# Shaping a nanobody against a RusA family endodeoxyribonuclease

The starting design is a 112-residue nanobody, modelled against the side of a RusA family crossover junction endodeoxyribonuclease from Roseobacteraceae. Every structure and outcome here comes from computational prediction, and none has been confirmed by experiment.

Target sequence: MNDDVFHEVTLPLEFMVSGTPVSLQGSPKSKSAWKQEVRKAVHATVPEGAWLFEHKISVTIYDFPADTPAGDVDNIVKVILDAMNGTVYADDNQVARVAVQRFLPEEVANFTDPPNVVAKAMAIGDPPFVFIRVSDDPIGEAQ

Starting nanobody: EVQLVESGGGLVQAGGSLRLSCVASGIILSRILTAWYRQPPGNERDWVATILGGRIGYADSVKGRFTVSRDNAKNTLYLQMNSLEPEDTATYYCWDSSSDIWGQGTLVTVSS

Co-folded model of the target and the binder:
């Protein structure tokens, strides 16, 4: 028997998605393919059938492109959030905070004191990729 | 409420092996980025290895000699250290990204 398939998604949850995130302005086909990659990355950590909890959550997105991207950094947010709807959380209004930051390759090369989580994501990631953290402390990440 | 407890350190001769353990409570290690660090006597804390999901990275100085693994049922992170050298002498710490908490450390001494 497998009792784990009926339980809540336990936060915090962190995962990486390989590839270049698709902009909200991307084609429907490219947005759908990217959402599928996000969902695959979630399911590698959290089993299908886990329940979403109803508390407020914070989402942090670190974007590590291979080259200087053409679009604004905030354009990648909505497609990622949509991919997590129904997988990590049930309702967009649970998301009380979104933080997004892009780290260009030349900026990474010149970091003198990066935050530890950013440094470690860079150590195991191969650009392009995105690191995503979901937590249930919507204020704590502001410090 | 989050706690990380390292163990398995000790005195070993050069060329020997040790396995370190980090037992976690209050968090689920398989769902967050975790790492091993070490602090040699009188020096700064150095990164050793990082794991998130199926991705693992190593510092150049330990690559090929050290291996990270995780036992999800025990919520335990391991560091297998082979071919130890006197330069590996340090206090070894585990770290978790979600709470930014360190364990108390476990001392490894490699004698020549």
């Amino acid at each position: 028997m497998n009792d784990d398939v009926f339980h809540e998604v336990t936060l915090p949850l962190e995962f990486m998605v390989s590839g270049t995130p698709v902009s909200l302005q991307g084609s429907p086909k490219s947005k759908s393919a990217w959402k599928q990659e996000v969902r695959k990355a979630v399911h590698a950590t959290v089993p299908e059938g886990a329940w979403l909890f109803e508390h407020k959550i914070s989402v942090t997105i670190y974007d590590f492109p291979a080259d200087t991207p053409a679009g604004d950094v905030d354009n990648i947010v909505k497609v990622i959030l949509d991919a997590m709807n129904g997988t990590v959380y049930a309702d967009d209004n649970q998301v009380a905070r979104v933080a997004v930051q892009r780290f260009l390759p030349e900026e990474v090369a010149n970091f003198t004191d990066p935050p530890n989580v950013v440094a470690k994501a860079m150590a195991i990631g191969d650009p392009p990729f995105v690191f995503i953290r979901v937590s249930d402390d919507p204020i704590g990440e502001a410090q | 409420e989050v706690q990380l407890v390292e163990s398995g350190g000790g005195l070993v001769q050069a060329g020997g092996s040790l396995r370190l353990s980090c037992v976690a409570s209050g968090i689920i290690l398989s769902r967050i980025l975790t790492a091993w660090y070490r602090q040699p006597p009188g020096n700064e804390r150095d990164w050793v290895a990082t794991i998130l999901g199926g991705r693992i990275g190593y510092a150049d100085s330990v690559k090929g000699r050290f291996t990270v693994s995780r036992d999800n049922a025990k919520n335990t992170l391991y560091l297998q250290m082979n071919s130890l050298e006197p330069e590996d002498t340090a206090t070894y710490y585990c770290w978790d990204s979600s709470s930014d908490i360190w364990g108390q450390g476990t001392l490894v001494t490699v004698s020549s």

Numbering runs sequentially along each chain and follows no antibody scheme.

The nanobody spans a strand and a helix of the target. In CDR1, the backbones of R31 and L33 hydrogen-bond to target E14, while I28 and I32 lie against target T10 and P12, respectively. In CDR2, L52 covers target E14, F15, M16 and F131, with R55 nearby at M16, S18 and I124. Binder Y37, W47, T50 and W95 gather around K120 of the target helix, and CDR3 also reaches target P12, E14, V117 and R133.

Each new design is built from the best so far, the incumbent, and compared with it.

## R31→A

What happens when this CDR1 arginine is cut back to alanine?

Result: R31→A underperforms the starting design in silico. The backbone hydrogen bond to target E14 survives, but alanine no longer reaches target T45. Binder S97 also loses its backbone bond to target R133. The side chain probably contributes something beyond the backbone pairing, and arginine stays.

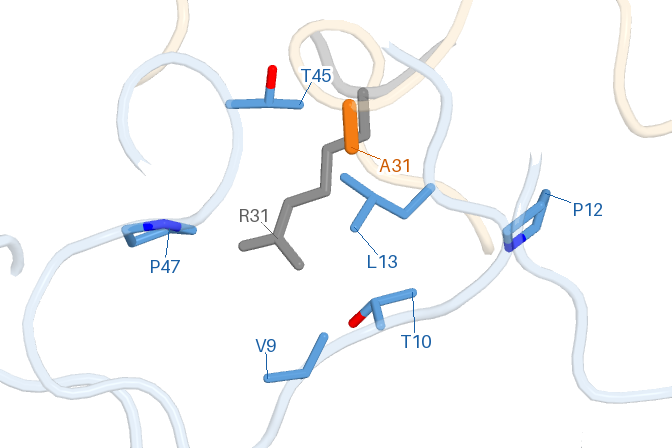
R31→A near target T10, P12, L13 and T45, with the old side chain gray, the new one orange and target residues blue. In every panel, a dashed line is a polar contact in that particular model; the discussion ignores those that don't recur across predictions.

## L52→D

How does aspartate fare in place of this CDR2 leucine?

Result: L52→D underperforms by a wide margin in silico, and the model cannot place the nanobody reliably. Leucine covers target E14, F15, M16 and F131, a largely nonpolar patch. Aspartate would bring a charge there, next to an acidic residue, which is a likely reason to retain leucine.

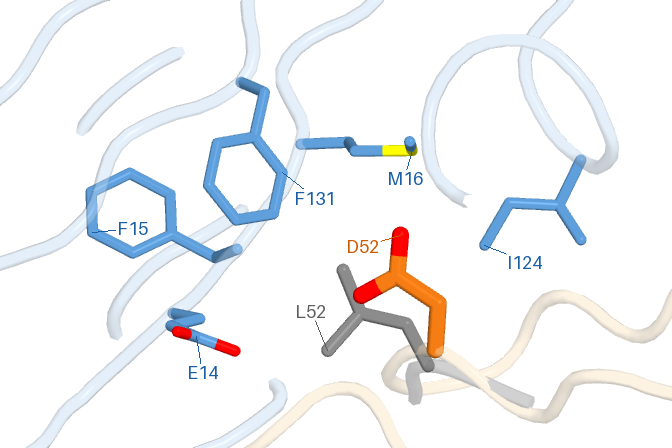
L52→D laid onto the earlier design's pose, near target E14, F15, M16 and F131.

## T50→M

What does a longer side chain do at this CDR2 position?

Result: In silico, T50→M greatly underperforms the incumbent and yields no dependable pose. Threonine already touches target K120 and I124, so methionine may need more room than the helix leaves. The replacement is dropped.

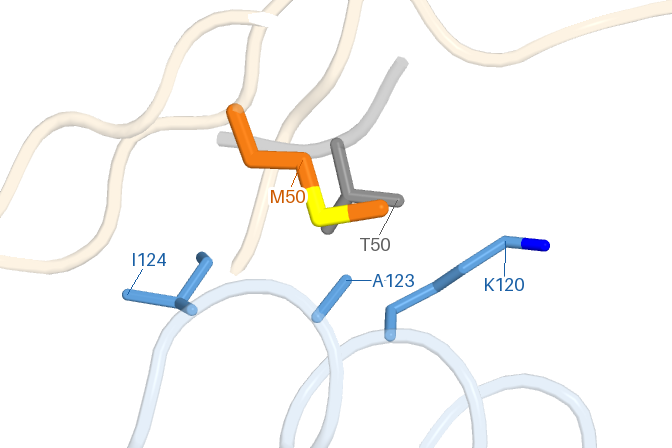
T50→M beside target K120, A123 and I124.

## R31→K/R55→E/S98→K

What follows from changing one residue in each CDR?

Result: The combination underperforms heavily in silico, with no trustworthy placement. In the incumbent, R31 touches target T45, R55 lies against M16 and I124 and bonds to S18, and S98 meets P12. The design reverses one charge and adds another, but no single replacement can be blamed. None is kept.

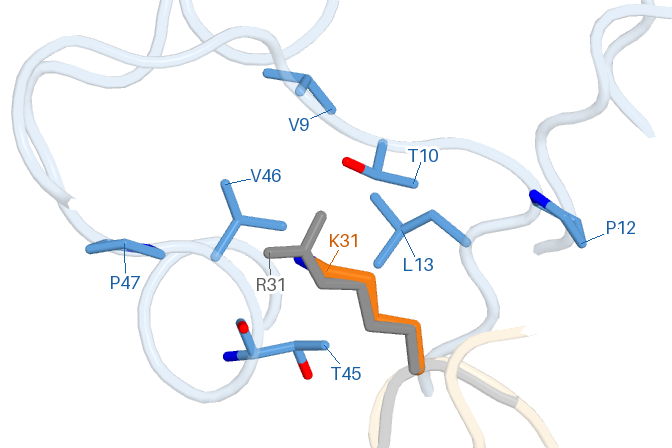
R31→K laid onto the earlier design's pose, near target T10, P12, L13 and T45.

## T50→A

What does a shorter side chain do at position 50?

Result: T50→A outperforms the starting design in silico and becomes the incumbent. Alanine keeps the contact with target K120 and gives up I124, while binder L33 gains a contact with target V117. Taken with the methionine outcome, this suggests a tight space where a small residue lets its neighbours settle against the helix.

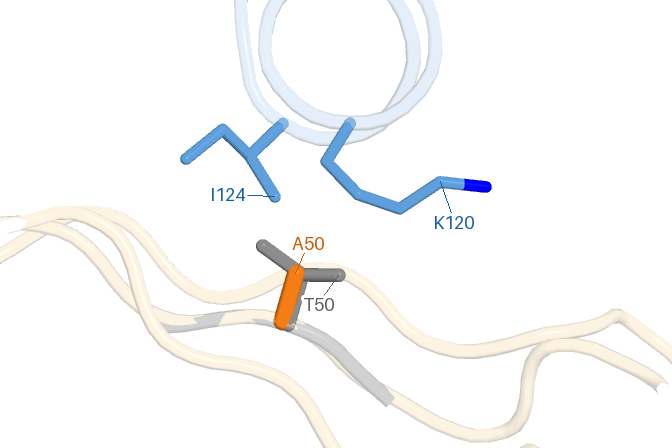
T50→A beside target K120 and I124.

## L52→K

How does a positive charge fare at position 52?

Result: L52→K underperforms severely in silico, leaving the pose uncertain. Lysine could in principle pair with target E14, but leucine also covers F15, M16 and F131. Since both charges fare poorly, the patch probably calls for a nonpolar partner. Leucine remains.

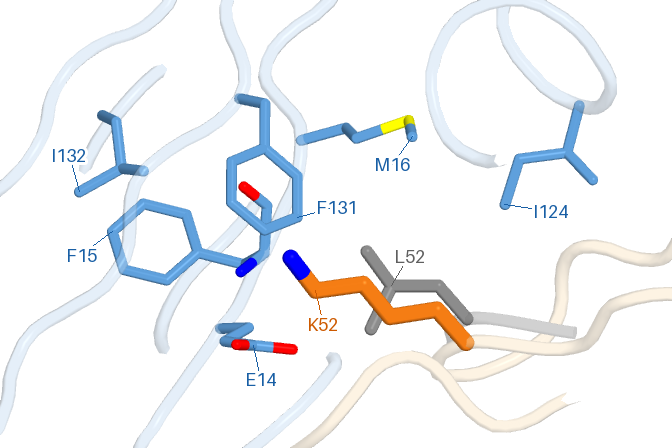
L52→K laid onto the earlier design's pose, near target E14, F15, M16 and F131.

## W95→E

What happens when the CDR3 tryptophan gives way to glutamate?

Result: W95→E outperforms the incumbent in silico and is carried forward. Tryptophan rests against target N116 and K120, whereas glutamate hydrogen-bonds to N116. The loop also rearranges: binder S97 loses its contacts with target E14, V117 and R133, and S98 takes up contacts with those residues, including a hydrogen bond to E14.

A polar side chain may suit this polar part of the helix, though the loop shift could matter as much. No salt bridge to target K120 appears in this model.

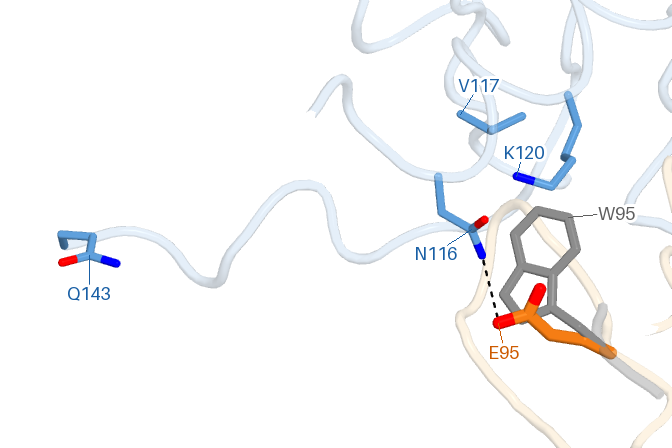
W95→E near target N116, V117 and K120.

## R31→H/I56→K/S97→T

How does the interface respond to histidine in CDR1, lysine in CDR2 and threonine in CDR3?

Result: Together they outperform the incumbent in silico, and all are kept. By this stage R31 bonds to the backbones of target T10 and E14 and touches L13 and V46. Histidine preserves those bonds and lies against T10, L13 and T45. Binder K56, like the isoleucine before it, only grazes the target.

At binder position 97, a backbone bond to target N116 gives way to side-by-side contact with N116, V117 and K120, plausibly helped by threonine's extra methyl group. Binder L52 gains target I124, and S98 loses V117. The credit belongs to the set as a whole.

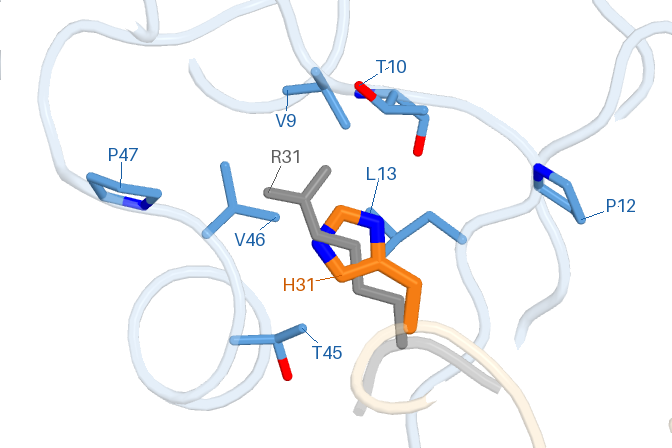
R31→H near target T10, L13, T45 and V46.

## R55→H

What comes of exchanging the CDR2 arginine for histidine?

Result: In silico, R55→H outperforms the incumbent and takes its place. Histidine still lies against target M16 and I124 but lacks arginine's hydrogen bond to S18. The contacts of binder L52 with target I124 and of S98 with R133 also lapse. A compact ring may suit these nonpolar neighbours, but the contacts, which show only losses, do not explain the gain.

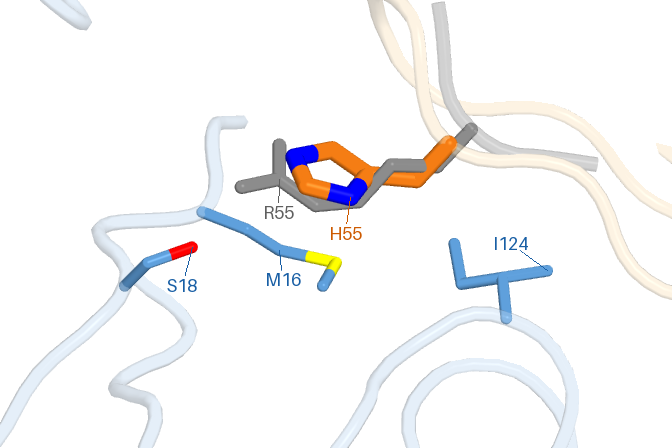
R55→H beside target M16, S18 and I124.

## T97→N

How does an amide compare with threonine in CDR3?

Result: T97→N underperforms sharply in silico. Threonine fits against target N116, V117 and K120. Asparagine keeps V117 and hydrogen-bonds to K120, but leaves N116. Binder S98 loses its bond to target E14, L33 shifts from V117 to I124, and A35 and L52 pick up helix contacts. The new bond apparently cannot make up for the altered fit, so threonine stays.

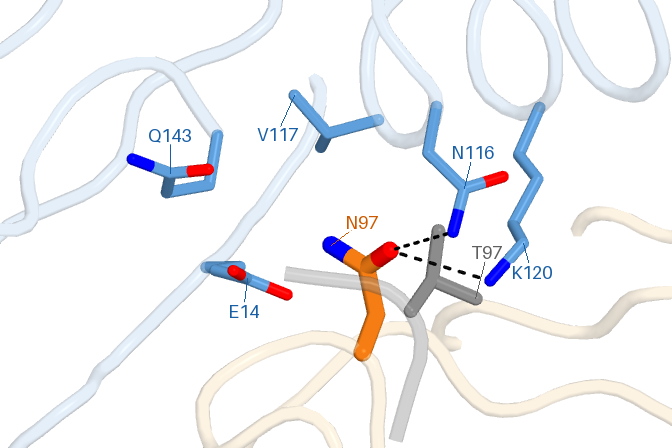
T97→N near target E14, N116, V117 and K120.

## L52→Q

What about a polar but uncharged residue at position 52?

Result: L52→Q also underperforms by a large margin in silico. Glutamine touches target F15 and bonds to the M16 backbone, but loses leucine's close fit with E14, M16 and F131. Binder L33 moves from target V117 toward I124 and F131. All the substitutes tried here are more polar than leucine, which points to nonpolar coverage as its job. It is retained.

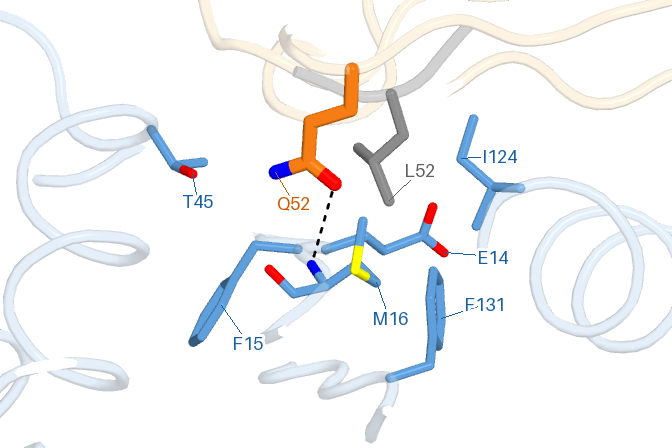
L52→Q near target E14, F15, M16 and F131.

## L33→Y

What does an aromatic ring do in place of this CDR1 leucine?

Result: In silico, L33→Y drastically underperforms, and no reliable complex emerges. Leucine bonds through its backbone to target E14 while its side chain meets V117 and K120, linking strand and helix. Tyrosine may be too bulky for that junction, and it is set aside.

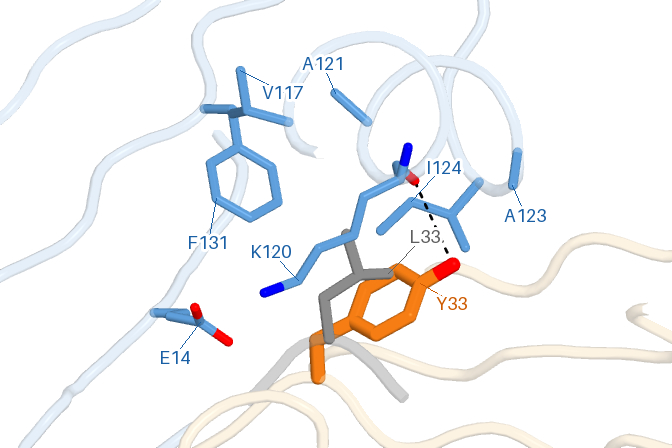
L33→Y among target E14, V117, K120 and I124.

## I32→F

How does phenylalanine fare one position earlier?

Result: I32→F underperforms the incumbent greatly in silico, although both side chains contact target P12 and E14. The differences lie elsewhere. Binder I28 loses target T10, L33 trades V117 for I124, and E95 gains a salt bridge with K120. The ring may displace CDR1 at a cost the salt bridge does not repay. Isoleucine stays.

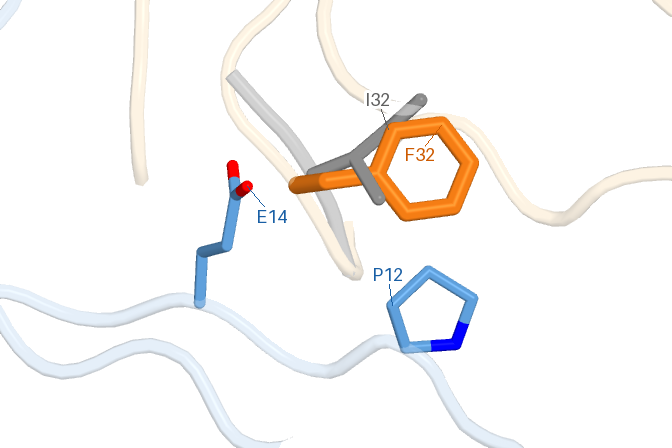
I32→F beside target P12 and E14.

## I51→P/K56→E/S98→D

What happens with a proline and a glutamate in CDR2 and an aspartate in CDR3?

Result: This design underperforms by far in silico, lacking a credible pose, and is discarded. Binder I51 and K56 only brush the target helix, whereas S98 hydrogen-bonds to target E14. Aspartate could repel that glutamate, and proline could distort the CDR2 backbone, but these possibilities cannot be separated.

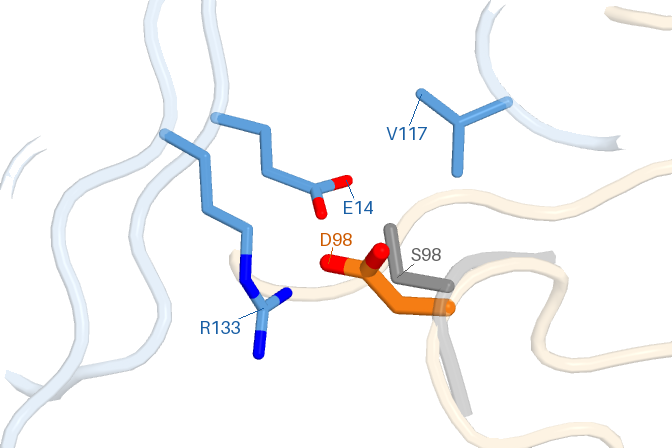
S98→D laid onto the earlier design's pose, near target E14, V117 and R133.

## I51→V

What does trimming one carbon from position 51 do?

Result: I51→V roughly matches the incumbent in silico. Both side chains make only glancing contact with target I124, so there is probably little to gain or lose. The incumbent keeps isoleucine.

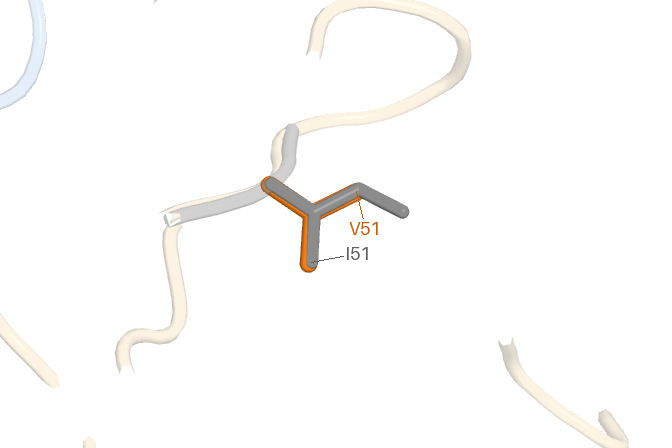
I51→V, with no target residue close enough to be drawn.

## K56→F

How does an aromatic residue compare with lysine at position 56?

Result: The two designs perform about equally in silico. Lysine skims target A123 and I124, and phenylalanine skims only I124. Such different chemistry with so little effect suggests a peripheral position. Lysine is kept.

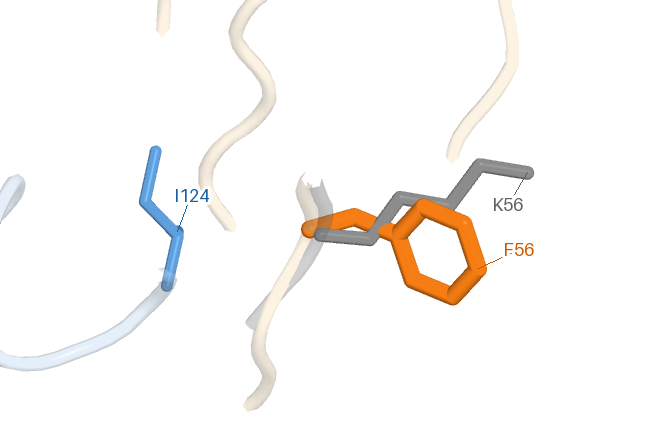
K56→F near target I124.

## S30→N/H31→L/S98→I

What follows from asparagine and leucine in CDR1, with isoleucine in CDR3?

Result: The set underperforms strongly in silico and is not adopted. Binder position 30 remains marginal to target T45. L31 keeps histidine's contacts with target T10, L13 and T45 and the backbone bond to E14, but loses the bond to the T10 backbone. I98 touches target E14 and R133 without serine's hydrogen bond. Binder L33 also loses V117, while L52 gains I124. The missing hydrogen bonds are plausible causes, though neither is tested alone.

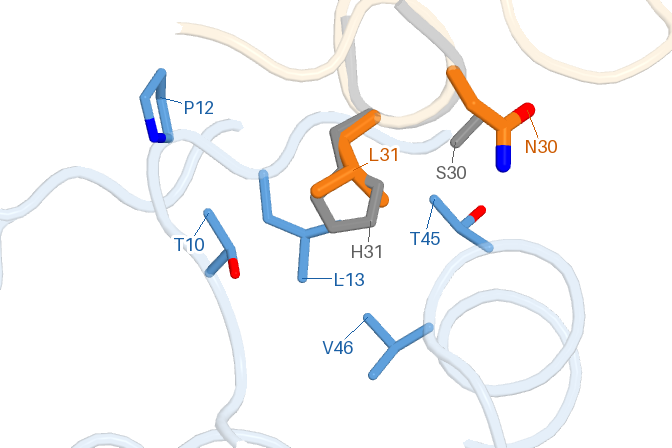
H31→L and S30→N near target T10, P12, L13, T45 and V46.

## What this target wants from a binder

The best design overall carries R31→H/T50→A/R55→H/I56→K/W95→E/S97→T. It far outperforms the starting design in silico, and its interface is predicted with confidence.

Final nanobody: EVQLVESGGGLVQAGGSLRLSCVASGIILSHILTAWYRQPPGNERDWVAAILGGHKGYADSVKGRFTVSRDNAKNTLYLQMNSLEPEDTATYYCEDTSSDIWGQGTLVTVSS

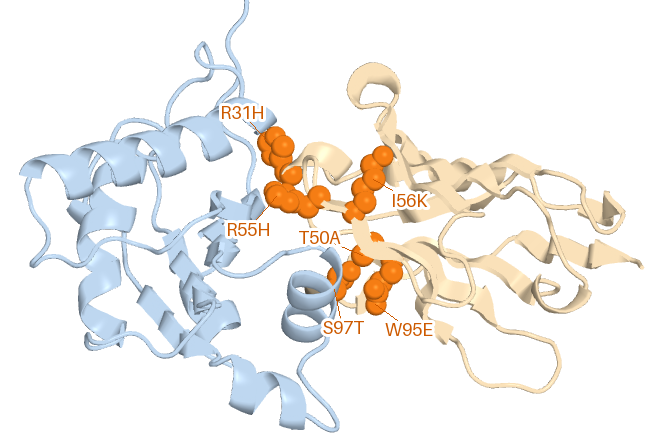
The whole final complex, with the target pale blue, the binder pale orange and side chains that differ from the start shown as orange spheres.

Along the target strand, the predictions favor backbone hydrogen bonds from binder positions 31 and 33 to E14, with nonpolar L52 covering F15, M16 and F131. Aliphatic I32 and L33 are preferred to the aromatic residues tried, and histidine suits position 55 beside target M16 and I124. The best design also has H31 bonding to the target T10 backbone and S98 bonding to E14, although the evidence for those bonds comes from combined replacements.

Along the helix, they favor a small residue at binder position 50, glutamate at 95 bonding to target N116, and threonine at 97 against N116, V117 and K120. Framework Y37 and W47 also contact target K120 but are never varied. Binder positions 51 and 56 tolerate the single replacements tried.

The predictions argue against polar or charged residues at binder position 52, added bulk at 32, 33 or 50, alanine at 31 and asparagine at 97. A new hydrogen bond or salt bridge is no guarantee of improvement here: the models appear to reward it only when the surrounding fit is preserved.